Student: The target is a response regulatory domain-containing protein from Pseudovibrio.

Target sequence: MIYVIEDDPSVRDAICCLFEELGLRTKTYIDGESFLEGVSPKQSDIVFVDLALPGMNGIDLIRRLSAVTYPPQIVAMTGLPRRDLDQIFPAGNKPCIVRKPLEEKSLLQFVPA

Starting minibinder: MTREEAREFIREQYERKFTSPNYVPYSLLLRRLRHEGFTAEELIELAREVGDMDFVRAIRRRMQ

The two are predicted to dock like this:
Amino acid sequence: MIYVIEDDPSVRDAICCLFEELGLRTKTYIDGESFLEGVSPKQSDIVFVDLALPGMNGIDLIRRLSAVTYPPQIVAMTGLPRRDLDQIFPAGNKPCIVRKPLEEKSLLQFVPA
Amino acid sequence: MTREEAREFIREQYERKFTSPNYVPYSLLLRRLRHEGFTAEELIELAREVGDMDFVRAIRRRMQ
Repeated sequence: MIYVIEDDPSVRDAICCLFEELGLRTKTYIDGESFLEGVSPKQSDIVFVDLALPGMNGIDLIRRLSAVTYPPQIVAMTGLPRRDLDQIFPAGNKPCIVRKPLEEKSLLQFVPA
Repeated sequence: MTREEAREFIREQYERKFTSPNYVPYSLLLRRLRHEGFTAEELIELAREVGDMDFVRAIRRRMQ
């Protein structure tokens, strides 16, 4: 399963359209709270997380998802400069990162063929 | 999605690209609008109406 947590409807719908047209099962959420209420992701799942979410910020969501024994694959989506990311995610605990604007190729590098 | 809604969607992404990284880039924009049933020719017309000539070029490159 691919999960996408993104509050912007244009970006969320575009990502979902890409993955579904490729035959990849995808579910979307507008915030971290609604995701955590509905989902316990498995190790085989991929979770795309916008860092700039309303409510629970994406950084806190990633920390919670990473704190289990067998976490899913986590991909941070961000418009933040690299320098800010190095302060947020110290070496050894950094998720995969995709920079906005979210290009098709950048998203596809994390999903199985 | 109506033609007017599609034009507004294109216009919004065009304006955002000058102010924010939080926009839908052309490959995903084209995919999303083609999913709604718009032809490449219709989208070229809409992109020209908005003044987004970079999107016109992106659509044409994919029509080959």

All structures and binding effects here are predicted by computation rather than measured in a laboratory.

With N22→E + V24→T, would the binder hold the target more firmly?

Tutor: No, far less firmly, the predictions say. Binder N22 hydrogen-bonds to target K100, and V24 rests against target S10, V11 and A14. The variant has no reliable pose. Threonine may be too polar for that patch, but either substitution could be responsible.

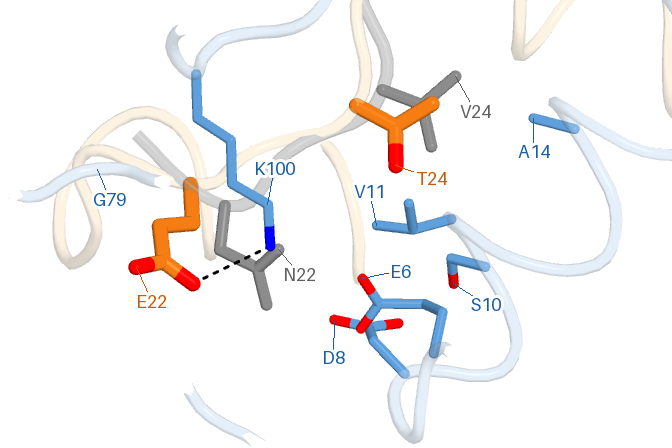
N22→E + V24→T near target S10, V11, A14 and K100, with old side chains gray, new ones orange and target residues blue. Only one of the repeated predictions is pictured each time, with dashes for its possible hydrogen bonds; some don't hold up in repeat predictions, and the text doesn't count them.

Student: How does Y23→L + P25→I + R32→Y change affinity?

Tutor: It probably lowers it sharply. In the starting design, Y23 touches target P101, P25 lies along target P101, L102 and E103, and R32 meets target C17. No convincing complex emerges, perhaps because proline helps shape the binder's loop.

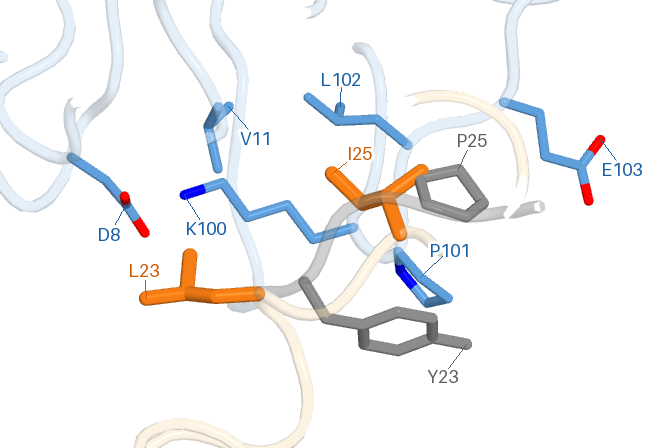
P25→I and Y23→L near target P101, L102 and E103.

Student: Is Y23→D + L28→H likely to harm binding?

Tutor: Yes, severe harm is predicted. Binder Y23 and L28 offer nonpolar surface to target P101 and L18, respectively. Polar replacements plausibly suit these less well, though the variant's placement is too uncertain to tell.

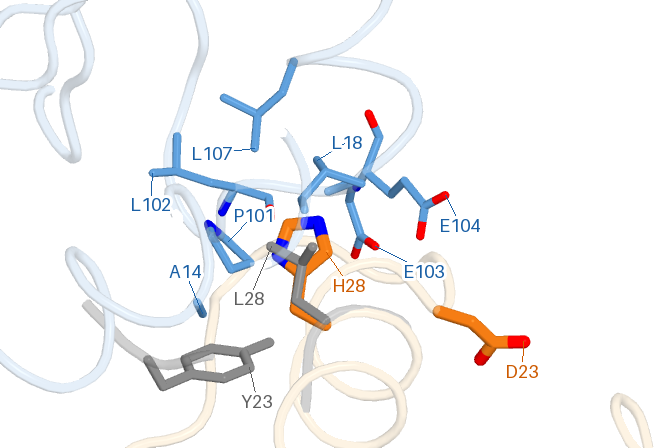
L28→H and Y23→D laid onto the earlier pose, near target L18, P101 and E104.

Student: Would F9→T + P21→E + Y23→L give a firmer hold?

Tutor: No, a much weaker one is expected, with no dependable pose. The original residues lean on target S10, K100 and P101, respectively. Every variant replacing Y23 so far has fared badly, but always alongside other substitutions.

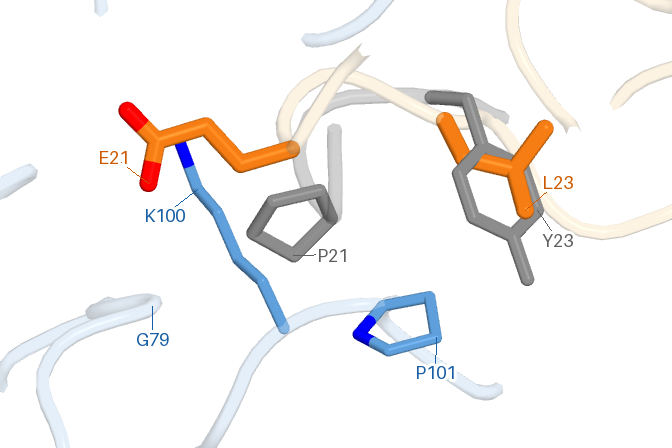
P21→E and Y23→L near target G79, K100 and P101.

Student: What does P21→V + S27→D + R31→E do to affinity?

Tutor: It probably falls steeply, and the binder finds no settled position. Binder R31 forms salt bridges with target E21 and E104, so reversing its charge could turn attraction into repulsion. The other substitutions may contribute. The starting design remains the running best.

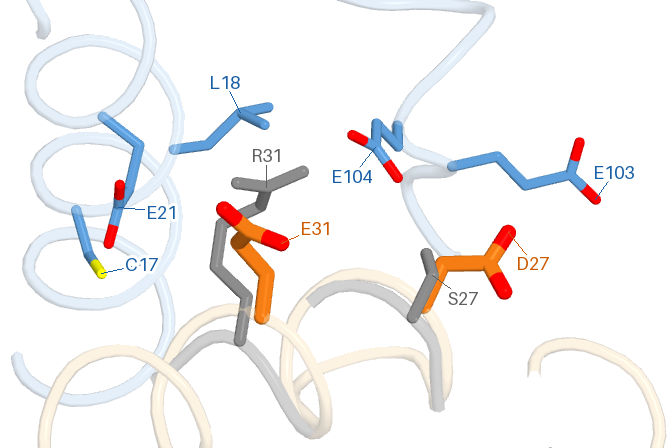
R31→E and S27→D near target E21, E103 and E104.

Student: Is S27→E likely to be harmful?

Tutor: No, it is likely beneficial. Serine only grazes target E103 and E104, whereas the longer glutamate packs against E104. That contact may outweigh the cost of bringing negative charges together. This variant becomes the running best.

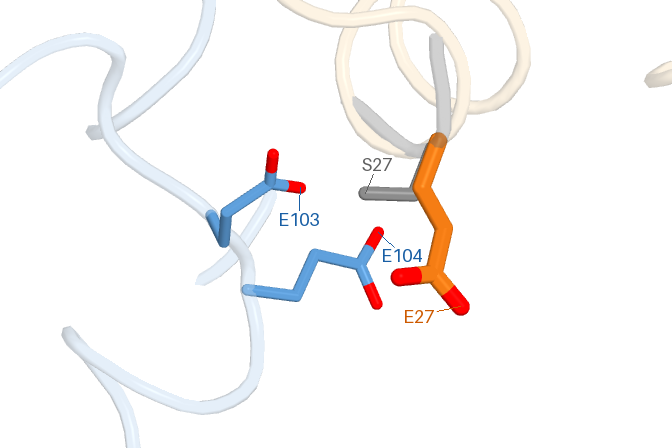
S27→E beside target E103 and E104.

Student: With Q13→R + E27→S, would the binder hold more tightly?

Tutor: No, far more loosely by prediction, and without a credible pose. Binder Q13 hydrogen-bonds to target S10 in the running best. Since the starting design docks with serine at 27, suspicion falls mainly on Q13→R.

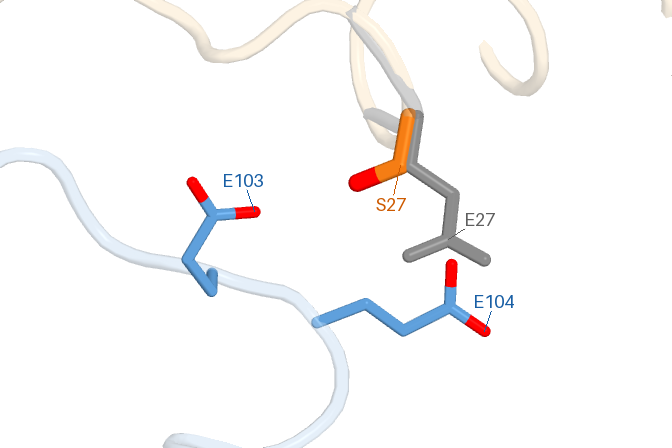
E27→S beside target E103 and E104.

Student: How does R16→K affect affinity?

Tutor: It probably lowers it. Lysine keeps the salt bridge to target D8, and binder N22 gains a hydrogen bond to D8, so the contacts don't explain the loss. Arginine's broad, forked tip may engage the carboxylate better.

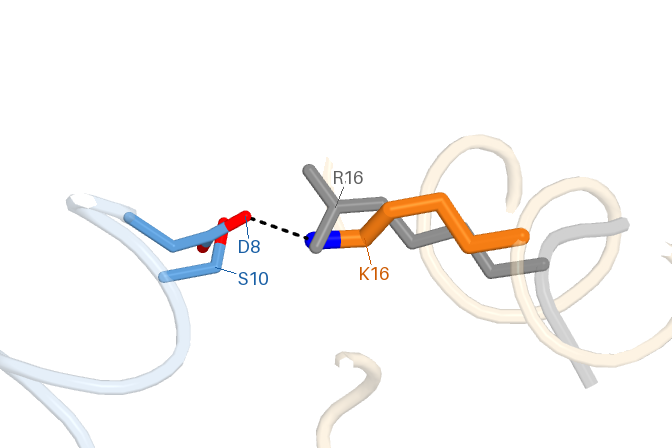
R16→K near target D8 and S10.

Student: Is R16→E + Y23→E + R32→W likely to hurt?

Tutor: Yes, badly, according to the prediction, which yields no trustworthy arrangement. Binder position 16 would repel target D8, the ring against target P101 disappears, and tryptophan might crowd target D13 and C17, where R32 sits. Their effects cannot be separated.

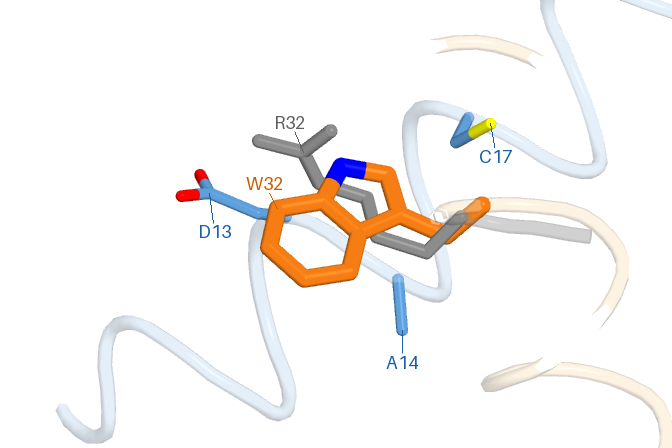
R32→W laid onto the earlier pose, near target D13, A14 and C17.

Student: Would E12→Y + E27→Y strengthen the hold?

Tutor: No, it is predicted to weaken greatly. Binder E12 only brushes target S10, while Y12 hydrogen-bonds to target D8, and L28 gains contact with target A14. Y27, however, scarcely reaches target E104. Losing that packing may matter, but hardly explains so large a drop.

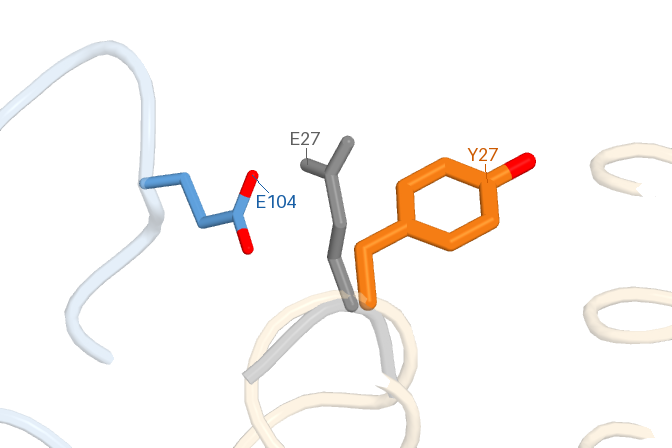
E27→Y beside target E104.

Student: How does affinity respond to Q13→N + P25→I + L28→R?

Tutor: It probably drops a long way, with no clear binding position. Asparagine may be too short to reach target S10, the loop loses its proline against target P101, and a charge replaces the leucine beside target L18. Any could matter.

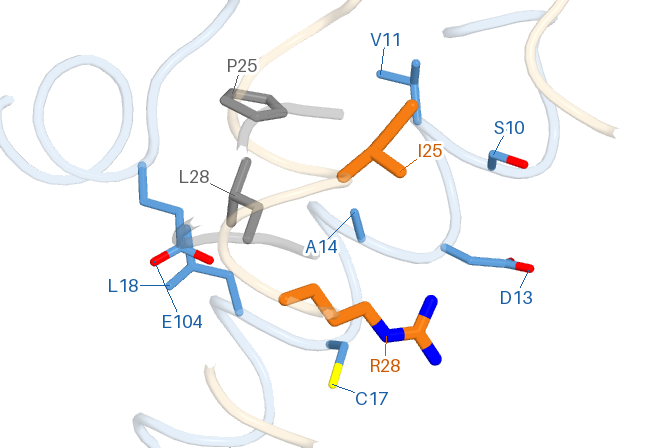
L28→R and P25→I with target A14, L18 and E104.

Student: Is F9→Y + R16→Q + Y23→I likely to damage binding?

Tutor: Yes, heavy damage is expected, and the pose becomes unreliable. Neutral glutamine cannot reproduce R16's salt bridge with target D8, a plausible cause, although the rings touching target S10 and P101 also change.

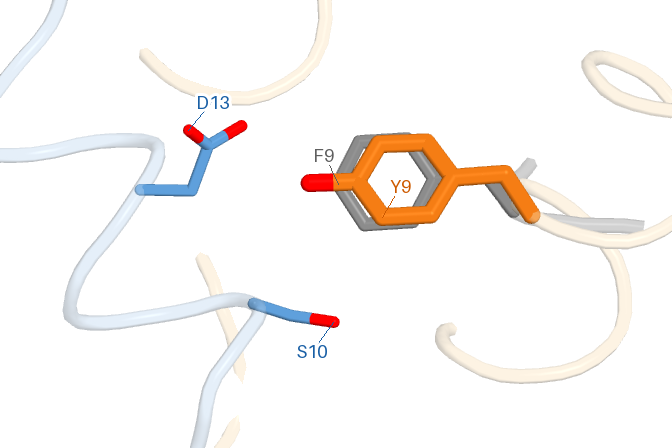
F9→Y near target S10 and D13.

Student: With F9→N + N22→H, would the binder grip more firmly?

Tutor: No, much less firmly in the prediction. Yet N9 trades packing on target S10 for a hydrogen bond, H22 keeps the bond to target K100 and adds packing, and binder R32 gains a salt bridge to target D13. These contacts leave the loss unexplained.

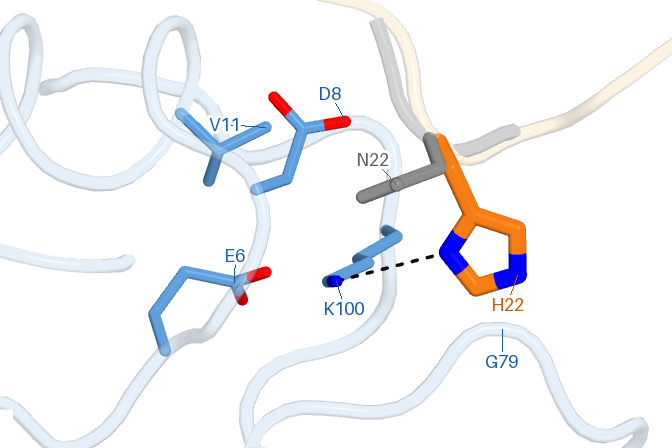
N22→H near target D8, G79 and K100.

Student: What happens to affinity with F9→T + L28→K?

Tutor: It probably declines sharply, leaving no believable pose. Binder F9 packs against target S10, and L28 against target L18 and E104. Lysine might seem suited to E104, but L18 presumably prefers a nonpolar neighbour. The running best still carries only S27→E.

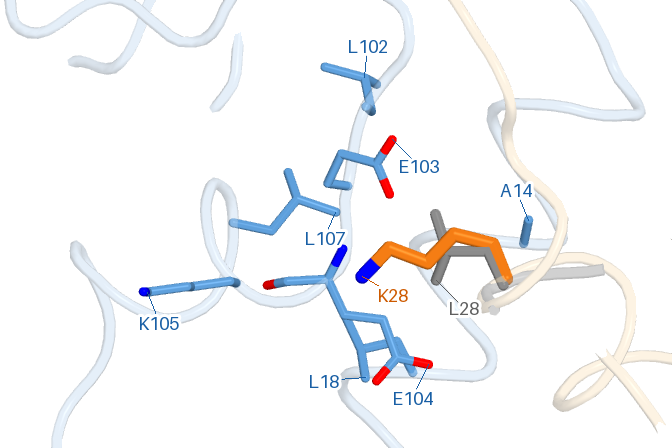
L28→K laid onto the earlier pose, near target A14, L18 and E104.

Student: Is R32→V + H35→R + R62→L likely to be detrimental?

Tutor: No, it likely helps. Compact V32 packs on target A14 and C17, where arginine touched D13 and C17. R35 keeps histidine's contact with C17 but exchanges a hydrogen bond to target E21 for a salt bridge to D13. Binder position 62 makes no lasting target contact either way. Better matching of nonpolar and charged partners may explain the gain, though no substitution is isolated. All three join the running best.

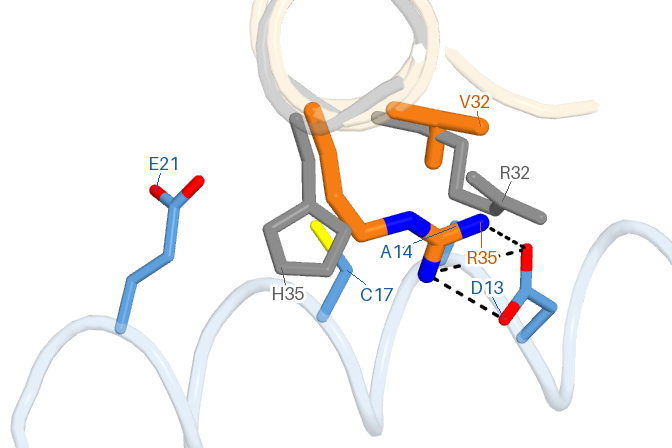
R32→V and H35→R near target D13, A14, C17 and E21.

Student: Would R16→K + N22→Q + R31→H tighten the hold?

Tutor: No, it is predicted to loosen considerably. K16 still pairs with target D8, and Q22 still bonds to target K100, adding packing. But H31 makes hydrogen bonds to target E21 and E104 where arginine made salt bridges. That lost charge may compound the cost already seen for R16→K.

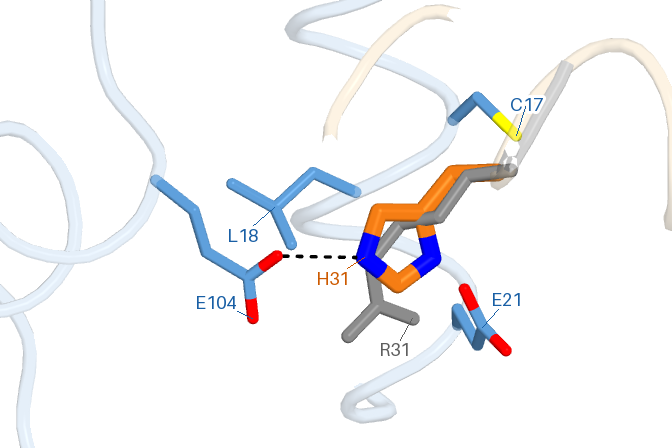
R31→H near target L18, E21 and E104.

Student: How does F9→L + S20→T change affinity?

Tutor: It probably raises it. Leucine hardly touches target S10, where phenylalanine packed, and binder position 20 has no steady target contact before or after. The interface offers no explanation; an effect on the binder's own fold is possible. Both substitutions enter the running best.

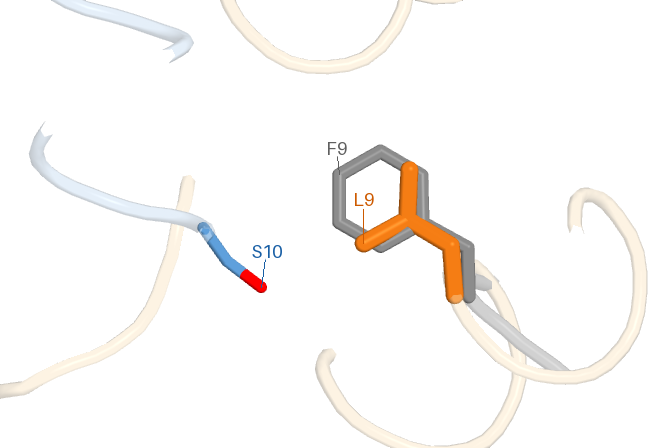
F9→L beside target S10.

Student: Which design is best overall?

Tutor: This one, carrying F9→L + S20→T + S27→E + R32→V + H35→R + R62→L. It is predicted to bind far better than the start, with a confidently modelled interface.

Final sequence: MTREEARELIREQYERKFTTPNYVPYELLLRVLRREGFTAEELIELAREVGDMDFVRAIRRLMQ

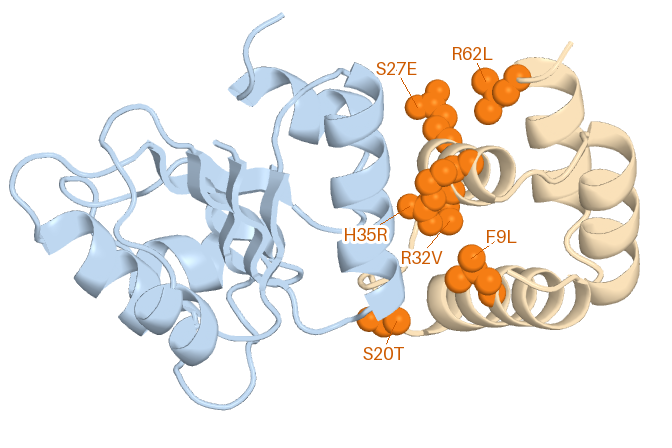
The whole final complex, with the target pale blue, the binder pale orange and side chains that differ from the start as orange spheres.

Student: What does this target want from a binder?

Tutor: The predictions favor a nonpolar centre flanked by arginines. Binder V24, L28 and V32 cover target V11, A14, C17 and L18. Binder R16 pairs with target D8, R31 with E21 and E104, and R35 with D13. The binder's loop residues P21, N22, Y23 and P25 follow target K100 through E103, with N22 supplying a hydrogen bond, as Q13 does to target S10.

Single substitutions support only arginine over lysine at 16 and glutamate over serine at 27, despite nearby target E104. The rest is inferred from combinations and contacts. On that evidence, the predictions favor keeping the loop's prolines and tyrosine, and avoiding polar residues at 24 and 28, bulky aromatics at 32, and loss of positive charge at 16 or 31.